Designing a Nanobody Against an HTH Domain-Containing Protein

The target is a helix-turn-helix (HTH) domain-containing protein from Eubacteriales, and the binder is a nanobody of 113 residues. All structures and binding outcomes here are computed, not measured.

Target sequence: MTICRWFWMWQTADELLAGVEHTETKAEQAEKLILDLLADGKQMLSADIDKAAAQRGISARTVRTAKQSLGNKLISERSGTQWLLSLKTE

Starting design: QVQLQESGGGLVQAGGSLRLSCAASGNTDGILLDGWYRQAPGKEREFVAAIQSNGKIDYADSVKGRFTISRDNAKNTVYLQMNSLKPEDTAVYYCASDFNEYWGQGTQVTVSS

Modelled complex:
């Protein structure tokens, strides 16, 4: 069936594109950015991380997801009405 | 976008209680409801209570033992139970989310002597 064969080829092309995108999605880019910004014991305002991400075309929603994905690795400390983020030392 | 809406404010006598609610709406996937702040006339906004991402709860010294913060993740809502209210607790109370990226418009709490 010609339609079934073309459908299978379409699915294969989508898998290849997803595989390429899978190596560095926007969420993965955001996680790498946060890890790089906070490397070597650095501490940054959460808002400044958001600004750095926005300059790279990473939306605030994607950054929120990345902060959550980092989970226990991300330490938050309140400073007045601001939040300072850092990475857990291990 | 995320919208935060406070409710439950009002006028109460000293020694009374109020329960504030903050409901999140809009794009709330993965929202982190941080806690509560307040601002009295002529003063800067000050911290009241927060729930950190690891679940640790923090209170301002002036409210410890009187206020209780809680969160209902299923409703995307954070609460502030305020007991033993004092006139100095009079302020506009704000909730915040996502490391204080989003703020509500505030709810007035007035405690009369």
């Amino acid at each position: 069936m010609t339609i079934c064969r073309w459908f299978w080829m379409w699915q294969t092309a989508d898998e290849l594109l997803a595989g390429v995108e899978h190596t560095e999605t926007k969420a993965e880019q955001a996680e790498k950015l946060i890890l790089d910004l906070l490397a070597d014991g650095k501490q940054m305002l959460s808002a400044d991380i958001d600004k750095a991400a926005a300059q790279r075309g990473i939306s605030a929603r994607t950054v929120r997801t990345a902060k959550q994905s980092l989970g226990n690795k991300l330490i938050s400390e309140r400073s007045g009405t601001q939040w300072l983020l850092s990475l857990k030392t291990e | 976008q995320v919208q935060l809406q406070e409710s439950g404010g009002g006028l109460v006598q000293a020694g009374g209680s109020l329960r504030l609610s903050c409901a999140a709406s809009g794009n709330t996937d993965g929202i982190l409801l941080d806690g509560w702040y307040r601002q009295a006339p002529g003063k800067e906004r000050e911290f009241v209570a927060a729930i950190q991402s690891n679940g640790k709860i923090d209170y301002a010294d002036s409210v410890k033992g009187r206020f209780t913060i809680s969160r209902d993740n299923a409703k995307n809502t954070v609460y502030l139970q305020m007991n033993s209210l004092k006139p100095e607790d009079t302020a506009v109370y704000y909730c915040a989310s996502d490391f204080n990226e989003y703020w509500g418009q505030g709810t007035q709490v007035t405690v009369s002597s």

Residues are numbered sequentially along each chain, not by an antibody scheme. The starting design sits across a helical face of the target and the strands beside it. Its CDR1 loop follows the helix carrying target R64, K67 and Q68. In CDR3, D98 forms a salt bridge with target R64, F99 rests between the target's helices and strands, and N100 hydrogen-bonds to target T81 and W83. From CDR2 and the framework, Q52 lies against target W83, Y37 against target T81, and F47 and D58 meet target R78.

Each mutant is made from the incumbent, the best design so far, and compared with it. Edits always refer to the binder.

Mutant 1. The edits are N27S + I31V + N100R. N27 contacts target R61 and, through its backbone, R64; I31 grazes target R64 and Q68; N100 hydrogen-bonds to target W83 and the T81 backbone. The predicted interface is less stable. The mutant has no reliable placement, so its contacts are unknown. A long, charged arginine may be unable to reproduce the close hydrogen bonds of asparagine.

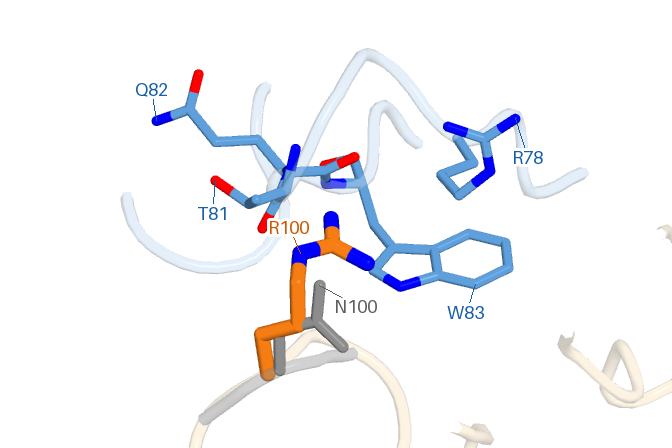
N100R, overlaid on the earlier pose near target R78, T81, Q82 and W83, with the old side chain gray, the new one orange and target residues blue. The close-ups each come from a single predicted structure, whose polar contacts are dashed; some don't hold up in repeat predictions, and the text doesn't count them.

Mutant 2. D29E + G30N alters two CDR1 residues whose backbones hydrogen-bond to target R64 and Q68, respectively. The computed outcome for binding is essentially no change. The pose is uncertain, however, so the tie says little about either side chain, and the starting design remains the incumbent.

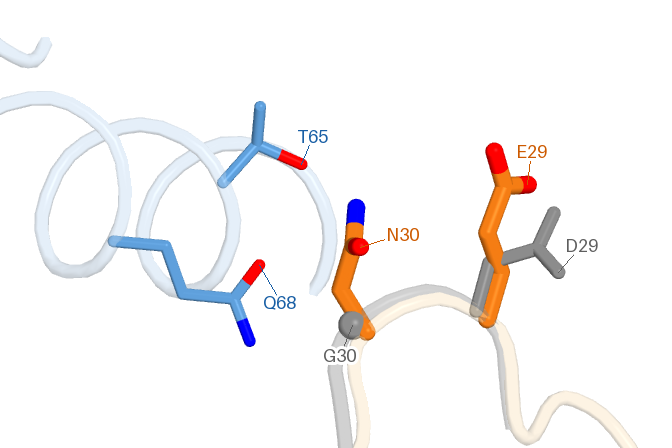
D29E + G30N, overlaid on the earlier pose beside target T65 and Q68.

Mutant 3. In D29G + L33A, the aspartate has a backbone hydrogen bond to target R64, and the leucine has no consistent target contact. Predicted affinity is much higher, and this mutant becomes the incumbent. G29 only brushes target R64 and Q68, but A33 now sits against target W83, and the unedited L32 settles onto target K67 and Q68. A flexible glycine and a smaller neighbor may let CDR1 fit more closely, though their effects cannot be separated.

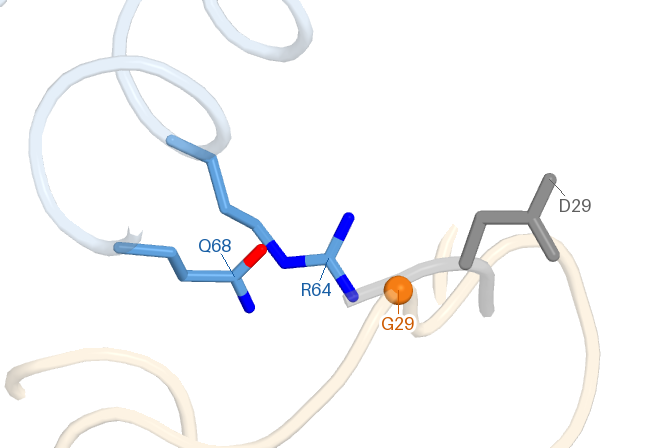
D29G beside target R64 and Q68.

Mutant 4. L32M + D98T + F99V replaces the leucine on target K67 and Q68, the aspartate paired with target R64, and the phenylalanine among target S46, K67, S76, W83 and L85. With these installed, the nanobody is expected to be a far inferior binder. No dependable pose emerges. Threonine lacks the charge for a salt bridge and valine lacks the reach of an aromatic ring, so either could be responsible.

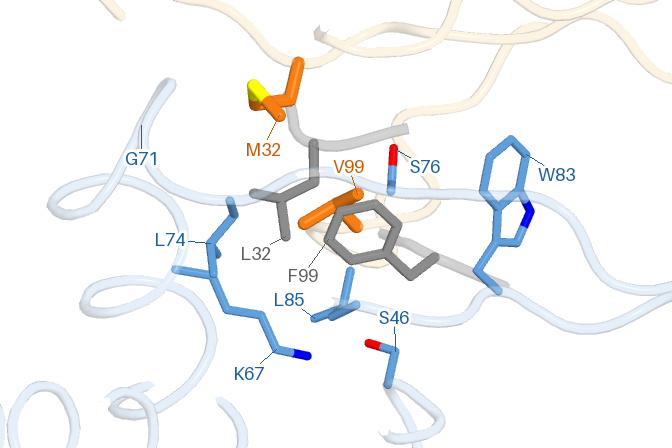
F99V and L32M with target S46, K67, S76, W83 and L85.

Mutant 5. G30L + L32Y enlarges two CDR1 residues: G30 bonds to target Q68 through its backbone, and L32 lies on target K67 and Q68. The modelled interface is less stable. L30 keeps the hydrogen bond and adds side-chain contact with Q68. Y32 bonds to the backbone of target G71 but gives up the leucine's packing, and binder N27 leaves target R61. The new contacts apparently do not repay those losses.

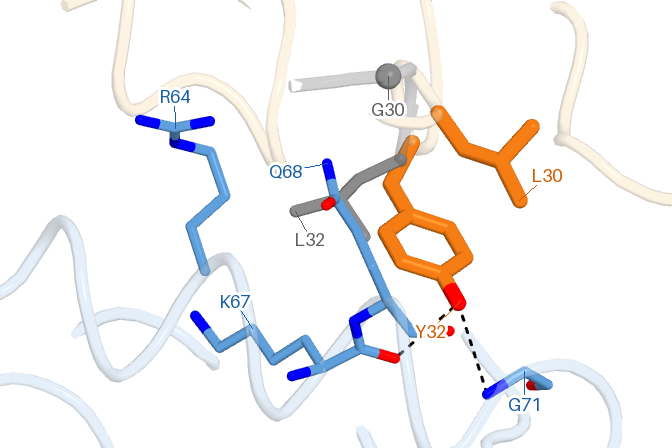
L32Y and G30L near target R64, K67, Q68 and G71.

Mutant 6. The edits are G29A + D98A + F99Y. G29 lightly touches target R64 and Q68, D98 pairs with R64, and F99 occupies the pocket beside target W83. The predicted outcome is a decline. Y99 retains most of the ring's contacts, but A98 holds nothing steadily, and binder L32 and N27 lose their packing. Binder E101 takes over the salt bridge to R64, I31 moves against R64, and Y37 bonds to W83. This rearrangement seems a poor substitute for the original hold on the helix.

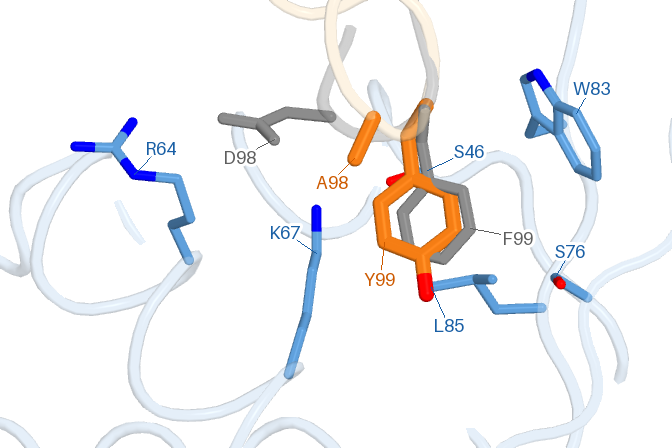
F99Y and D98A with target S46, R64, K67, W83 and L85.

Mutant 7. L32F + F99L + N100I changes the leucine on target K67 and Q68, the ring in the pocket, and the asparagine bonded to target T81 and W83. Computed affinity is much lower, and the binder cannot be placed with confidence. Hydrophobicity alone is probably insufficient here: leucine lacks a flat aromatic face, and isoleucine has no side-chain hydrogen bonds to offer.

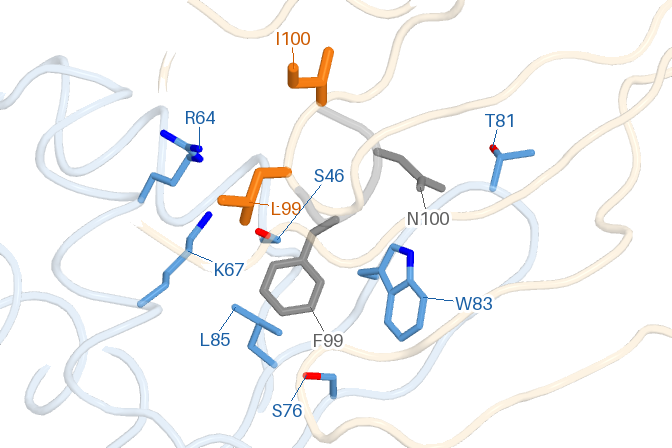
F99L and N100I, overlaid on the earlier pose near target K67, T81, W83 and L85.

Mutant 8. N27S + F99S shortens the residue lying against target R61 and the one enclosed by target S46, K67, S76, W83 and L85. The result is predicted to be a far inferior binder, with no trustworthy pose. Serine at 99 would leave the pocket largely empty, a likely cause, although N27S may contribute.

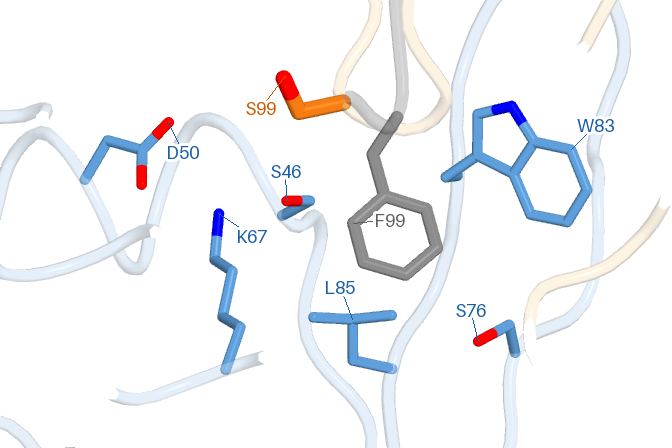
F99S, overlaid on the earlier pose among target S46, K67, S76, W83 and L85.

Mutant 9. The edits are N27Q + I31Y + E101L. N27 rests on target R61, I31 skims target Q68, and E101 lies near the like charge of target D50. The predicted interface is more stable, making this the incumbent. L101 lies against target A60, while Q27 has no lasting contact and Y31 only grazes target R64 and Q68. Binder D58 loses its salt bridge to target R78. Exchanging charge repulsion for a nonpolar contact is the most plausible source of the gain, though E101L is not tested alone.

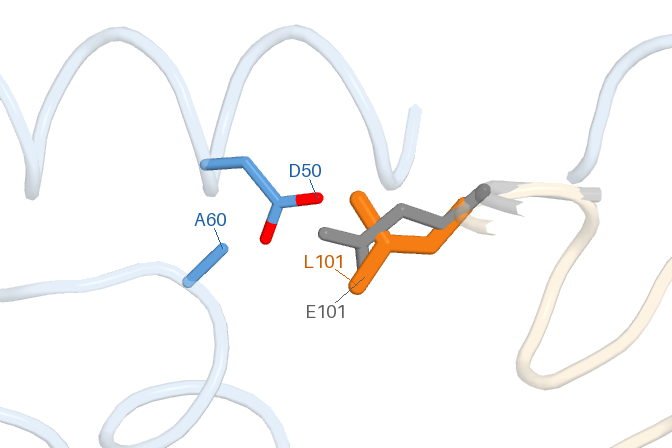
E101L beside target D50 and A60.

Mutant 10. G30S + L32N introduces polar side chains. In the incumbent, the G30 backbone now bonds to target R64, and L32 covers target K67 and Q68. Binding is computed to be about unchanged, so neither edit is kept. N32 preserves the packing and bonds to the target backbone at R64 and Q68, while S30 makes only glancing contact. Binder Q27 gains contacts with target R61 and R64, Y102 bonds to R64, and Q52 loses a hydrogen bond to target S76. Asparagine, similar in shape to leucine, seems to fit the same space.

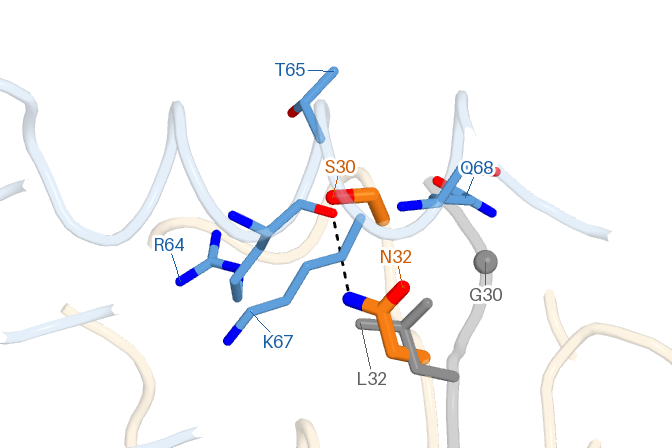
L32N and G30S along target R64, T65, K67 and Q68.

Mutant 11. A33L + F99Y restores the original leucine where alanine meets target W83, and adds a hydroxyl to the ring in the pocket. Predicted affinity is about the same, and the incumbent stays. L33 also reaches W83, and Y99 keeps the pocket contacts while bonding to target S76. Binder Y37 gains a hydrogen bond to W83, but N100 loses its own, and Q52 leaves both S76 and W83. The pocket evidently accepts tyrosine, and alanine at 33 appears dispensable in this setting.

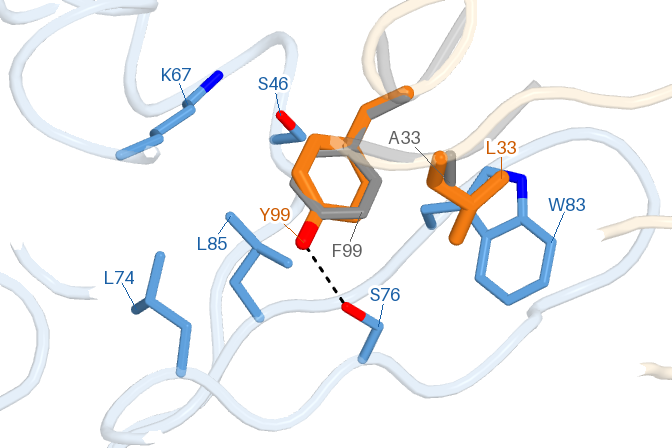
F99Y and A33L with target S46, K67, S76, W83 and L85.

Mutant 12. F99L + N100W replaces the pocket's phenylalanine and the asparagine that bonds to target T81 and W83. The nanobody is expected to be a far inferior binder, and its position is unresolved. A ring at 100 apparently cannot stand in for one at 99, and its bulk may also crowd the target.

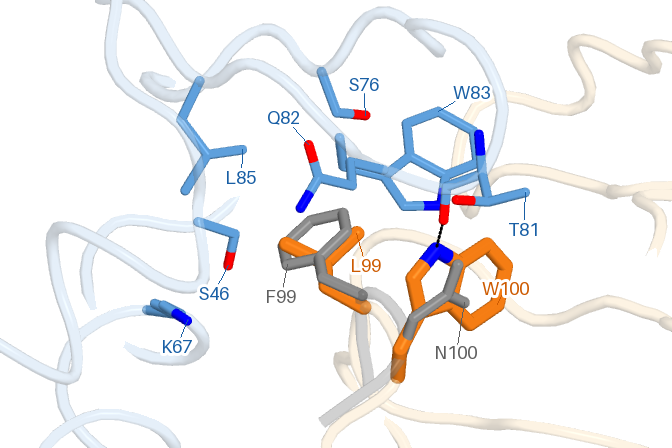
F99L and N100W near target K67, T81, W83 and L85.

Mutant 13. D98S + L101V alters the aspartate paired with target R64 and the leucine against target A60. The modelled interface is much less stable, and no reliable pose is found. As with threonine and alanine at 98, the acidic partner for R64 is gone, which may explain the decline; the shorter valine could also miss A60.

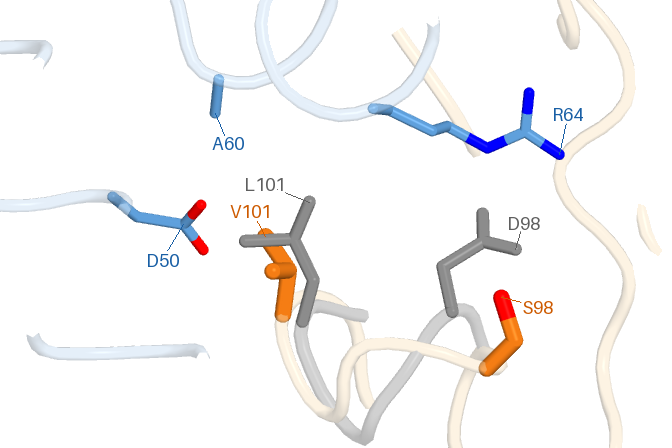
D98S + L101V, overlaid on the earlier pose beside target D50, A60 and R64.

Mutant 14. In Y31R + N100Y, the tyrosine only brushes target R64 and Q68, while the asparagine bonds to target W83 and the T81 backbone. The predicted outcome is a large decline. Y100 lies against both residues and still bonds to W83, but the backbone bond to T81 is lost. R31 grazes Q68, and binder Q27 and L101 gain contacts with R64. The missing bond may matter, as may the added positive charge near a basic helix, but the contacts do not fully explain so large a drop.

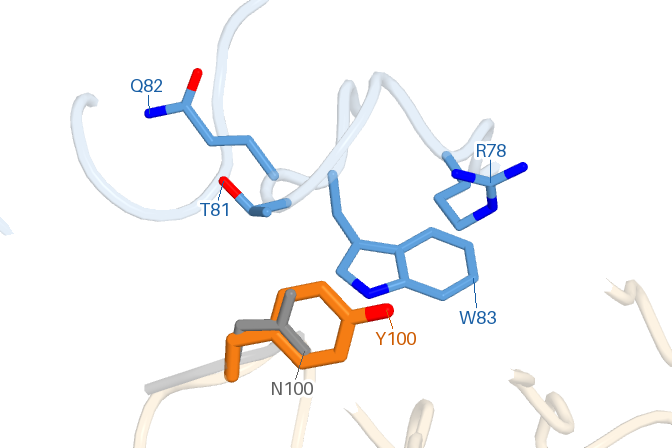
N100Y with target R78, T81, Q82 and W83.

Mutant 15. L32Y + N100Q lengthens the residue on target K67 and Q68 and the amide bonded to target T81 and W83. Computed affinity is much lower, with no dependable pose. Glutamine has the chemistry of asparagine, but its extra carbon may misplace the amide. L32Y, also present in the decline of mutant 5, could share the responsibility.

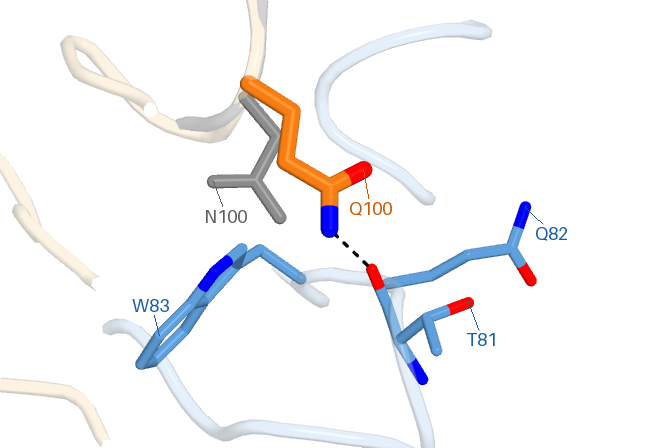
N100Q beside target T81, Q82 and W83.

Mutant 16. G30T + L32F replaces the glycine whose backbone bonds to target R64 and the leucine lying on target K67 and Q68. The nanobody is predicted to be an inferior binder. T30 merely skims Q68 and F32 finds no steady contact, although binder D58 regains its salt bridge to target R78. The bulkier pair probably keeps CDR1 from seating on the helix.

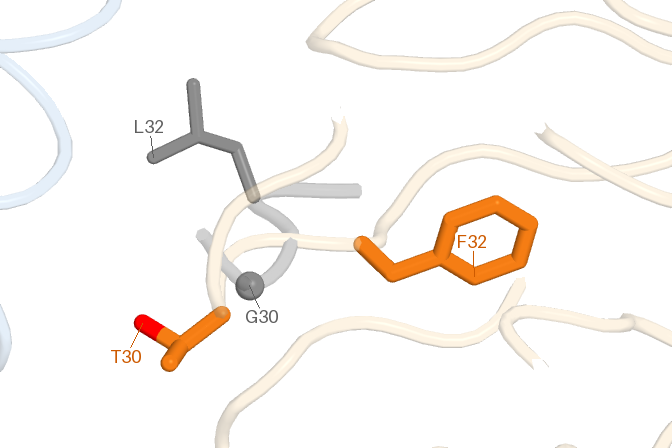
L32F and G30T, with the old binder overlaid on the new pose and no target residue near enough to draw.

Mutant 17. G30D + F99N changes the glycine bonded to target R64 and the ring beside target W83 and L85. The predicted interface is much less stable, and the pose is uncertain. A small polar amide is probably a poor filler for the pocket, and any benefit of an acid near R64 cannot be seen in this pairing.

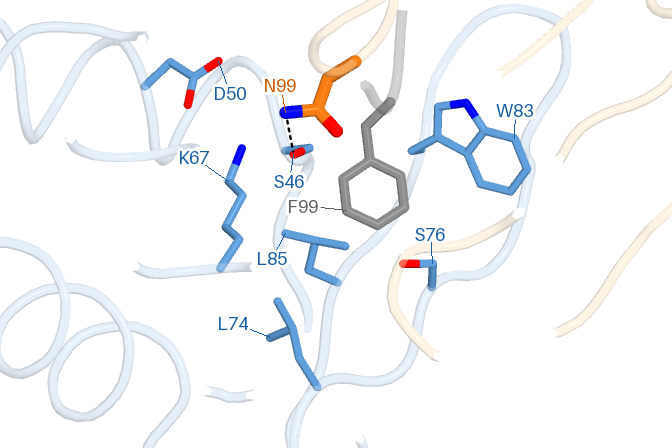
F99N among target S46, D50, K67, S76, W83 and L85.

Mutant 18. L32V + F99E shortens the side chain on target K67 and Q68 and puts an acid in place of the pocket's ring. The computed outcome is a large decline, without a credible placement. Although K67 borders the pocket, burying a carboxylate beside target W83 and L85 is likely costly, and valine may fall short of the helix.

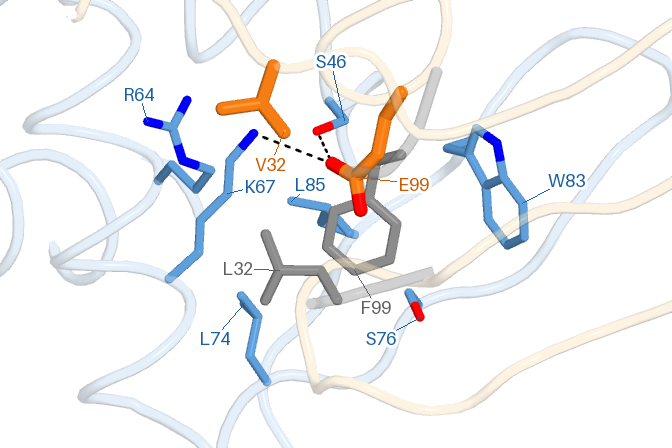
F99E and L32V with target R64, K67, S76, W83 and L85.

Mutant 19. In Q27K + Y31I, the glutamine has no consistent target contact, and the tyrosine, which returns to the original isoleucine, only grazes target R64 and Q68. Predicted affinity is higher, and the mutant becomes the incumbent. I31 stays just as peripheral, while K27 lies against R64 despite their like charges. Packing by the lysine's hydrocarbon stem may outweigh the repulsion, but the contacts leave the cause uncertain.

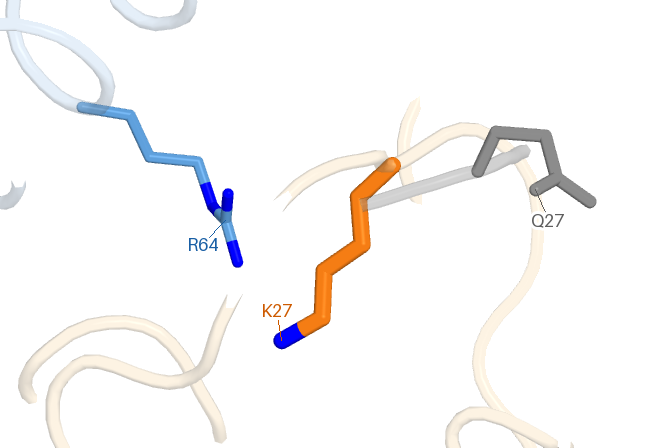
Q27K beside target R64.

Mutant 19 is the best design overall. It carries N27K + D29G + L33A + E101L, has a confidently modelled interface, and is predicted to bind far better than the starting design.

Final design: QVQLQESGGGLVQAGGSLRLSCAASGKTGGILADGWYRQAPGKEREFVAAIQSNGKIDYADSVKGRFTISRDNAKNTVYLQMNSLKPEDTAVYYCASDFNLYWGQGTQVTVSS

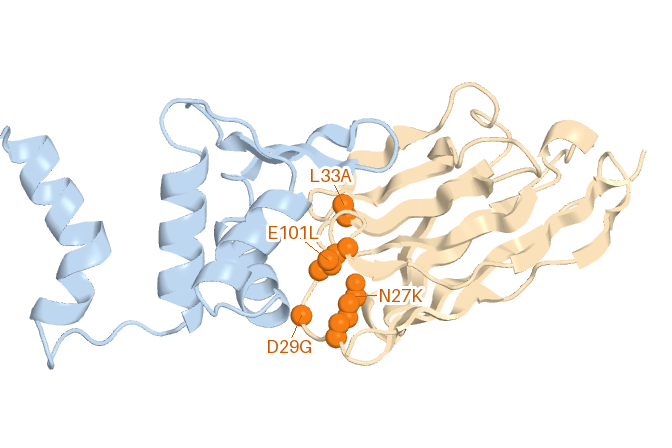
The final complex, with the target pale blue, the binder pale orange and side chains that differ from the start shown as orange spheres.

Because every mutant combines edits, the preferences of single positions are inferences. The predictions favor a CDR3 with an aromatic ring at 99, phenylalanine or possibly tyrosine, in the pocket formed by target S46, K67, S76, W83 and L85. They favor aspartate at 98 to pair with target R64, and asparagine at 100 to bond to target T81 and W83. At 101, a nonpolar residue such as leucine seems preferable to an acid near target D50.

In CDR1, the predictions favor a loop that lies close to the target's helix, with glycine at 29, a small residue at 30, and leucine or the similarly shaped asparagine at 32 against target K67 and Q68. Positions 27, 31 and 33 appear more adaptable. The changes to avoid are a nonaromatic residue at 99, loss of the charge at 98, replacement of the asparagine at 100, and bulky rings at 32.